Designing a minibinder against a sodium-type flagellar motor component

The target is a sodium-type flagellar motor component from Thermodesulfobacteriota, possibly a single domain, and the starting design is an 85-residue helical minibinder. Every structure here is computed, as is every gain, loss or lack of change; nothing is measured.

Target sequence: MLNYLDKNDWETGLNYLFKSAEGGYELAYGDIGTILFLYKEDISSAEEWFEKAEDADCFLAPSAYYYGLLLGNEKGDTVKSLKYFRKSAEEGFELAYGELGFLLYLEKIDIDEAEEWFEKADAADCLEAPHAYEYGNLLIKERGDIEKGNFYLKKAENDGY

Starting binder: MTLEQLKNYKPSKGQQKQEKKAMDSLIEGMKQAARNAAKIDGISPEAAAQEIEDLRPELEKAAAKVQPPLKKFAEQEQAKKEAKQ

Co-folded model of the target and the binder:
């Protein structure tokens, strides 16, 4: 791949974040983790900085969402991923809604709550194809709502799922 | 998601709104970090924050090039559950 992502654009911001973190600004931890995870593709360093944010209990909602993704995708830690998607969703970051509903349903933790989060994701126009597929299954299998369930299955199919 | 779908993928308006919200939050965090760093060095905090603000268009352009690998979480979890059924 010849995609030369010039990550030097981020270096000015990262240098300020590092210096501010050394000076005790704990909200910098999650931002450092986010940049390292998304734009520098340094998963192990991103995890270390997210752990600092966890220890300090200093997450902004988007940072909590990205930590949830790292935990699920890179570490396979579904329990902790759920915790951070919930933290992000409860602070109103709408990309977390579908992920939270998805895990609550697939792990059979709370079907009623999963439905609520799926509905919130759809209302926010943030219900992705895999979420729509499982919401359709929930509606058919757990609610007997064939018509509504098929609507979401079709929505997922239309997005290539 | 197929490679063809990724080429033609257009995020929903809701998704775009939240991605912008996340980007705005990150830029504001870097601006505040710049103020903090400037205070340590005894220079103008708002000049340092403005340096970050001047970089916003380039940061937003760089961020827009990130492929949606961050959307694979749900697909990976579903595949694992279906494999166990």
């Amino acid at each position: 791949m010849l995609n030369y992502l010039d990550k030097n654009d981020w270096e000015t911001g990262l240098n300020y974040l590092f210096k501010s973190a050394e000076g005790g600004y704990e909200l910098a931890y999650g931002d450092i983790g986010t940049i390292l995870f998304l734009y520098k593709e340094d998963i192990s360093s991103a995890e270390e900085w997210f752990e600092k944010a966890e220890d300090a209990d200093c997450f902004l909602a988007p940072s909590a969402y990205y930590y949830g993704l790292l935990l699920g995708n890179e570490k396979g830690d579904t329990v902790k991923s759920l915790k951070y998607f919930r933290k992000s969703a409860e602070e109103g970051f709408e990309l977390a809604y579908g992920e939270l509903g998805f895990l609550l349903y697939l792990e059979k933790i709370d079907i009623d709550e999963a439905e609520e989060w799926f509905e919130k994701a759809d209302a926010a126009d943030c219900l992705e194809a895999p979420h729509a597929y499982e919401y359709g299954n929930l509606l058919i299998k757990e609610r007997g709502d064939i018509e509504k369930g098929n609507f979401y299955l079709k929505k997922a199919e239309n997005d290539g799922y | 998601m197929t490679l063809e779908q990724l080429k033609n993928y257009k995020p929903s308006k809701g998704q775009q709104k939240q991605e912008k919200k996340a980007m705005d939050s990150l830029i504001e965090g870097m601006k505040q970090a710049a103020r903090n760093a400037a205070k340590i060095d005894g220079i103008s905090p708002e000049a340092a924050a403005q340096e970050i603000e001047d970089l916003r268009p380039e940061l937003e352009k760089a961020a827009a090039k990130v492929q949606p690998p961050l959307k694979k979480f749900a697909e990976q979890e579903q595949a694992k559950k279906e494999a166990k059924q």

The binder's second helix runs along the target. Its Q18 hydrogen-bonds to target E94, its L26 and M30 rest against target W10 and I35, and its D41 forms a salt bridge with target K19. The third helix covers target T12, Y16 and Y39, while the fourth reaches target F102 and its neighbours. All replacements are in the binder, and each design is compared with the running best, initially the starting design.

1. G29->Q + K65->A is predicted to be deleterious. G29 only grazes target L17 and D31, whereas glutamine reaches target L60 and hydrogen-bonds to target Y25 and D31. Position 65 has no stable contact either way. The added bonds bring no net benefit, and binder A22 loses target Y66, so a side chain at 29 may disturb how the helix sits.

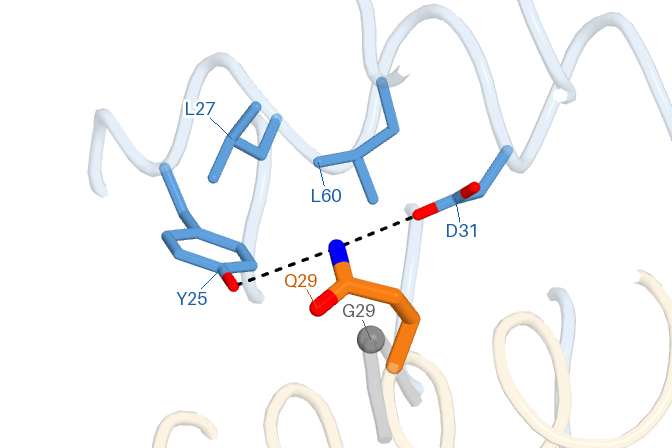
G29->Q near target Y25, L27, D31 and L60, with the old side chain gray, the new one orange and target residues blue. In every panel, a dashed line is a polar contact in that particular model; the text follows the consensus of the predictions, so the two can differ.

2. For D41->T + E75->S, the prediction is strongly deleterious. Threonine is uncharged and cannot keep the aspartate's salt bridge to target K19, while serine gives up a faint contact with target P130. The binder shifts, with its A22 leaving target P62 and Y66 and its M23 leaving target W10. The lost charge pair is the likelier cause, though it is not tested alone.

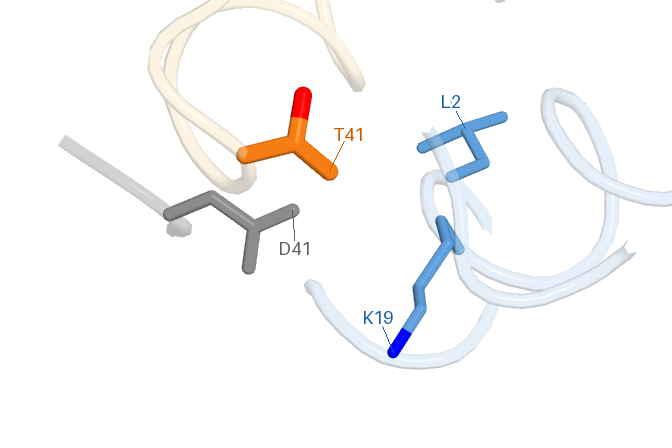
D41->T beside target L2 and K19.

3. K21->L + E51->I is also predicted to be strongly deleterious. K21 just brushes target G92, and leucine finds no lasting partner. Isoleucine stays against target T12 but cannot accept the hydrogen bond that E51 takes from target Y16. Again the binder moves, losing the same contacts at its A22 and M23. Polar bonds around this target helix may help hold it in register.

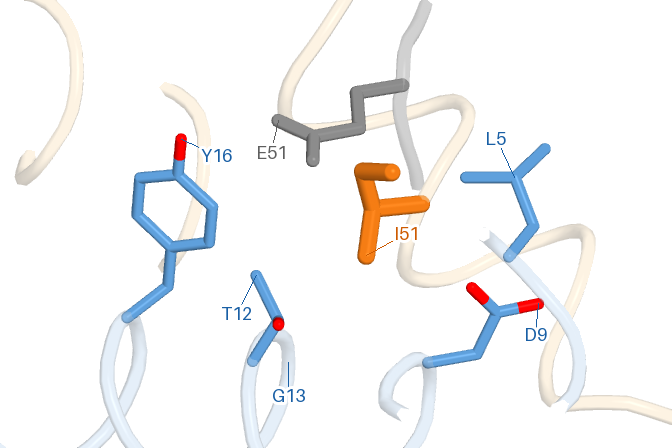
E51->I with target D9, T12, G13 and Y16.

4. E58->D + A63->S is predicted to be neutral. Binder E58 lies near the like charge of target D9, and the shorter aspartate hardly reaches it. Serine sits against target Y39 just as alanine does. These conservative replacements appear tolerated, but the starting design remains the running best.

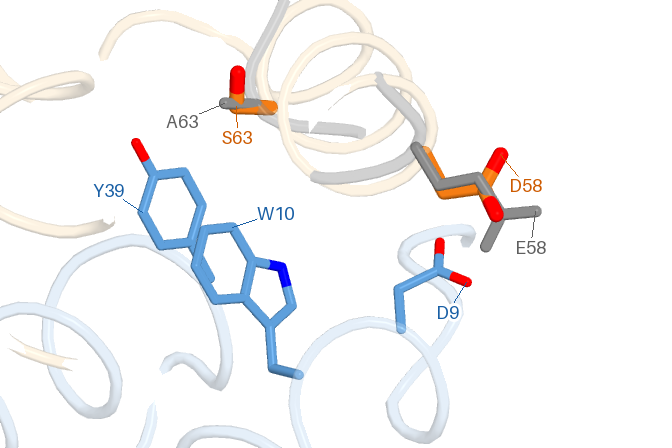
E58->D and A63->S near target D9, W10 and Y39.

5. With Q32->L + A37->D, the predicted effect is deleterious. Leucine keeps the glutamine's contact with target Y25. A37 nestles against target Y16 and K19, and aspartate there forms a salt bridge with that lysine, but binder D41 loses its own. Binder N36 also loses its hydrogen bond to target S20, and binder L26 leaves target W10. The new acid seems to compete for an existing partner.

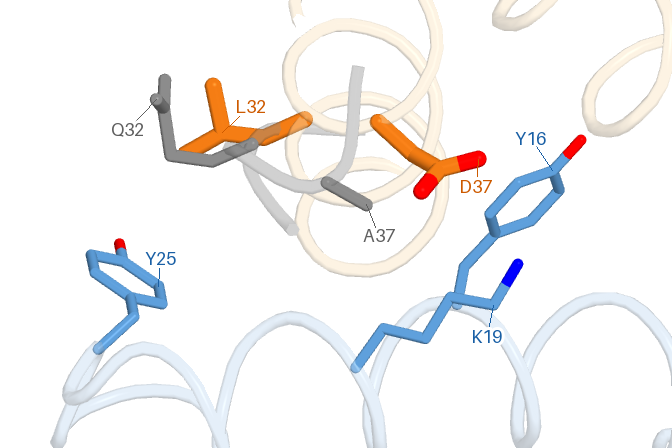
Q32->L and A37->D with target Y16, K19 and Y25.

6. M1->R + Y9->R is predicted to be beneficial. Before the change, M1 has no stable partner and Y9 only skims target E128. The arginines at 1 and 9 touch target G160 and D159, respectively. Positive charge plausibly suits this acidic end of the target, although no salt bridge appears. This design becomes the running best, with both replacements carried forward.

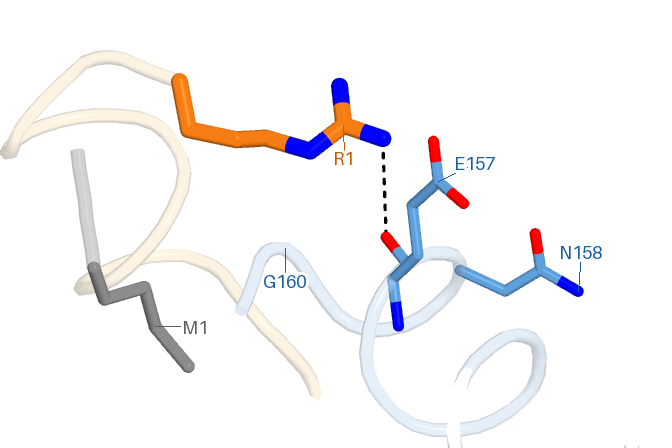
M1->R near target E157, N158 and G160, with the old binder laid onto the new pose.

7. A22->L + G29->K comes out as deleterious in the prediction. A22 fits against target P62, Y66 and F93, of which leucine keeps only Y66. Lysine turns the glycine's light contact with target D31 into a salt bridge, but binder Q18 loses target F93 and its bond to the backbone of target E94. Either larger side chain could be unseating the helix.

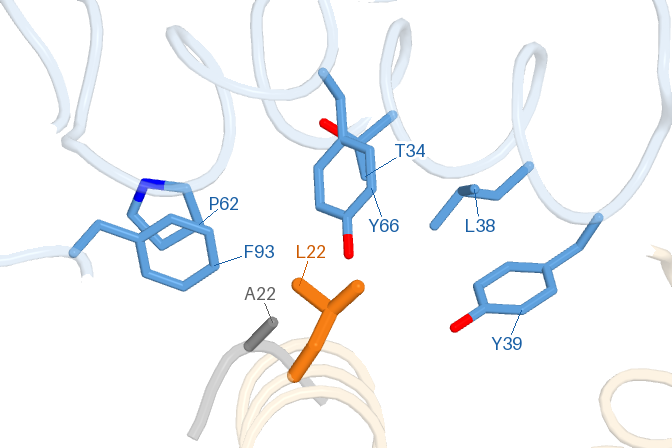
A22->L among target L38, P62, Y66 and F93.

8. Q32->K + K81->Y is predicted to be deleterious. Both contacts loosen: lysine at 32 scarcely meets target Y25, where glutamine lies snugly, and tyrosine at 81 only brushes target L106 and K108, where lysine leans on L106. Binder P69 also leaves target F37 and L38. Poorer packing at either position could account for the result.

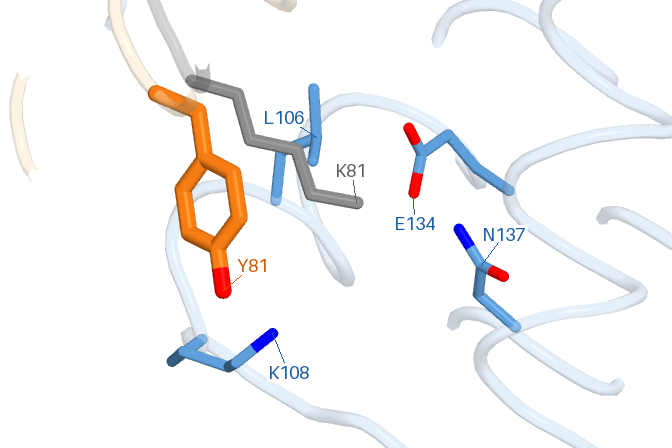
K81->Y near target L106, K108 and E134.

9. The predicted effect of F73->Y + Q76->I is neutral. Tyrosine keeps the phenylalanine's contacts with target G72, F85 and E99, trading target N73 and L103 for F102. Isoleucine loses the glutamine's hydrogen bond to the backbone of target N73. That bond seems dispensable, and either ring appears acceptable at 73. Neither replacement is kept.

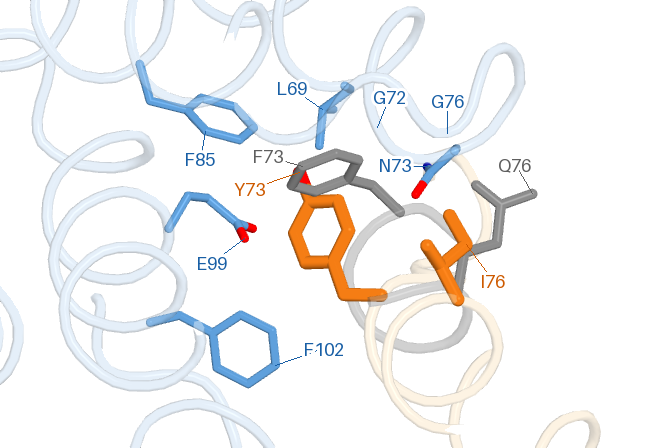
F73->Y and Q76->I with target G72, N73, F85, E99 and F102, the old binder laid onto the new pose.

10. A34->I + F73->S is predicted to be strongly deleterious. Serine is too small to fill the phenylalanine's place against target G72, F85, E99 and L103. Isoleucine at 34 still touches target Y16, as alanine does, but binder A33 loses that tyrosine and binder N36 loses target S20. Removing the ring, crowding the second helix, or both may be responsible.

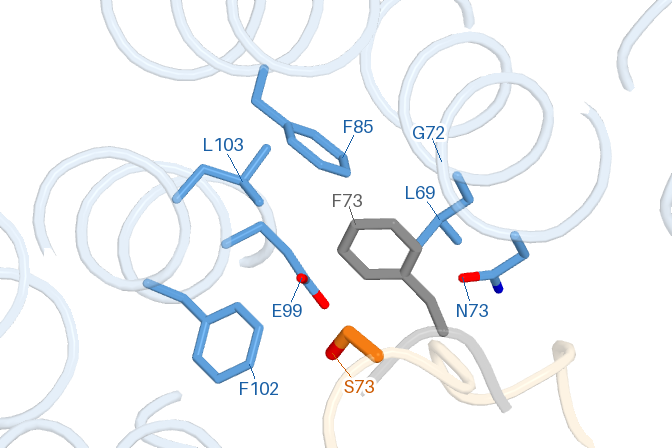
F73->S among target G72, N73, F85, E99, F102 and L103.

11. For Q18->Y + A48->L, the prediction is deleterious. The amide of Q18 hydrogen-bonds to both the side chain and backbone of target E94. Tyrosine gives up those bonds and target F93, reaching instead to target C126 and the backbone of target A124. Binder G14 also loses its bond to target D125. Leucine at 48 simply retains the alanine's contact with target Y16, so position 18 is the stronger suspect.

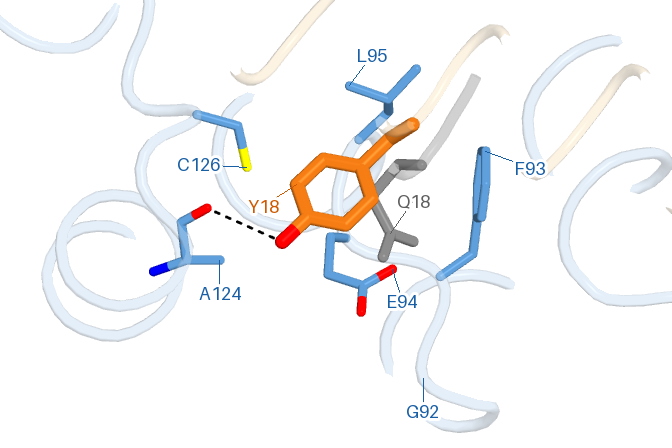
Q18->Y with target F93, E94, L95, A124 and C126.

12. R1->M + S12->T is predicted to be beneficial. The pose shifts, and position 1 leaves target G160: the restored methionine lies against target E99, E128 and P130, its backbone hydrogen-bonding to target N73 and E99. Threonine preserves the serine's bond to the backbone of target D125. Binder L3 now meets target F37, binder K7 pairs with target E41, and binder R9 reaches target E128. The gain plausibly comes from this better-seated N-terminal segment. This is the new running best, with R9 retained.

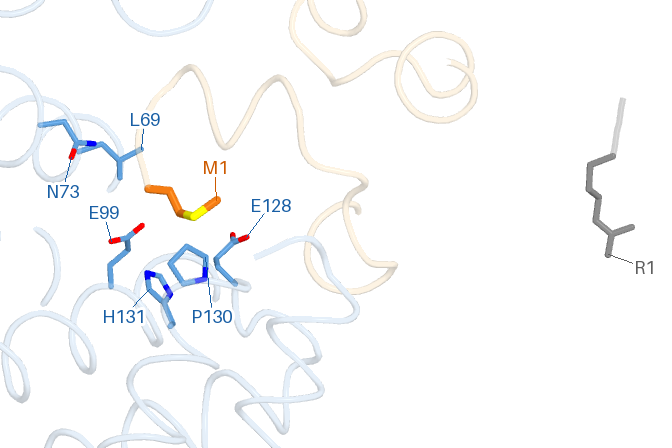
R1->M near target N73, E99, E128 and P130, with the old binder laid onto the new pose.

13. A22->L + Q32->M is predicted to be neutral and is not carried forward. Leucine keeps the alanine's contact with target P62 and swaps target F93 for Y66, while methionine takes over the glutamine's place on target Y25. Position 22 can apparently hold a leucine. That points to G29->K as the problem in design 7, although the pose and accompanying replacement differ.

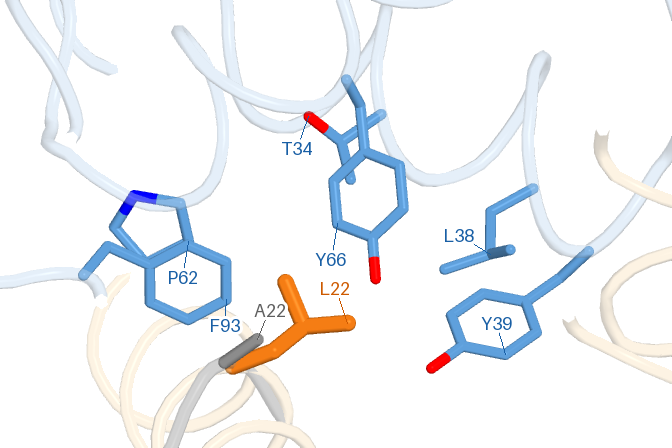
A22->L beside target L38, P62, Y66 and F93.

14. With N36->E + E60->Y, the prediction is beneficial. Position 36 exchanges a hydrogen bond to target S20 for packing against target Y25, and position 60 has no lasting target contact before or after. Binder E19, A48 and E51 gain contacts with target L95, Y16 and T12, respectively. The helices may settle more closely, but the contacts do not show which replacement helps. Both enter the running best.

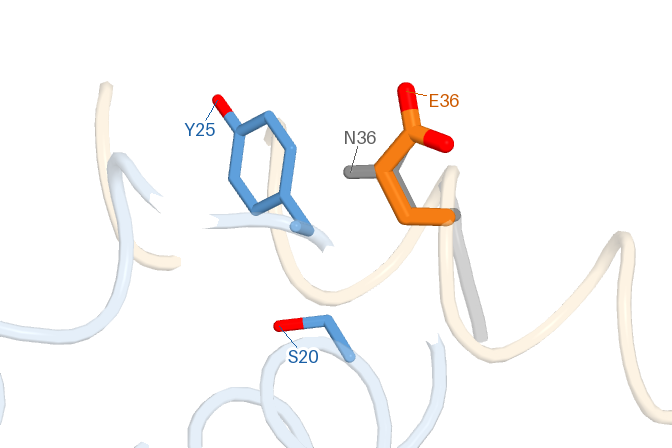
N36->E with target S20 and Y25.

15. L26->F + A33->W is predicted to be strongly deleterious. Phenylalanine touches the same target W10, D31 and I35 as leucine. Tryptophan keeps the alanine's contacts with target L17 and Y25, spreads to target L27 and A28, and hydrogen-bonds to target S20 and D31. Farther away, binder R9, T12 and Q15 lose packing against target E128, D125 and L95. The added bulk probably levers the binder out of its fit.

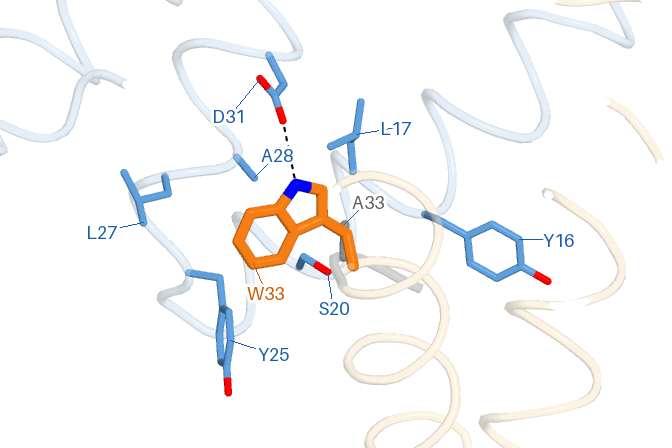
A33->W among target L17, S20, Y25, L27, A28 and D31.

The best overall is design 14, which carries Y9->R + S12->T + N36->E + E60->Y. It is predicted to be far better than the start, with a confidently modelled interface.

Final binder: MTLEQLKNRKPTKGQQKQEKKAMDSLIEGMKQAAREAAKIDGISPEAAAQEIEDLRPELYKAAAKVQPPLKKFAEQEQAKKEAKQ

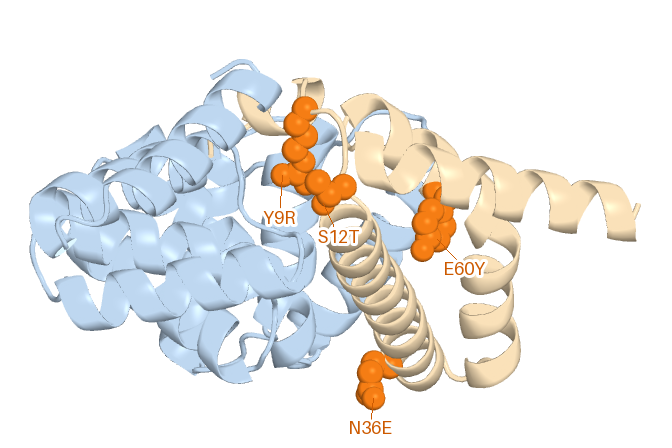
The final complex, with the target pale blue, the binder pale orange and side chains that differ from the start as orange spheres.

Since replacements come in pairs, preferences at single positions are inferences. The predictions favor a second helix with moderate hydrophobic side chains, binder L26 and M30, over the target patch around W10, L17 and I35. They favor small residues at binder 29, 33, 34 and 37, while 22 accepts alanine or leucine. Binder 32 does well with glutamine or methionine against target Y25, with glutamate beside it at 36. Third-helix I52, L55 and L59 supply nonpolar cover for target T12, Y16 and W10.

Around that core, the predictions favor matched polar partners: binder Q18 for target E94, binder D41 for target K19, and binder E51 for target Y16. At the N-terminus, they favor M1 near target P130, basic K7 and R9 opposite target E41 and E128, and T12 against target D125. An aromatic at binder 73 suits the earlier pose, though the fourth helix makes no steady contact in the final one. The things to avoid are bulk at binder 26, 29, 33 and 34, a second acid competing for target K19, and new contacts that cost these established polar bonds.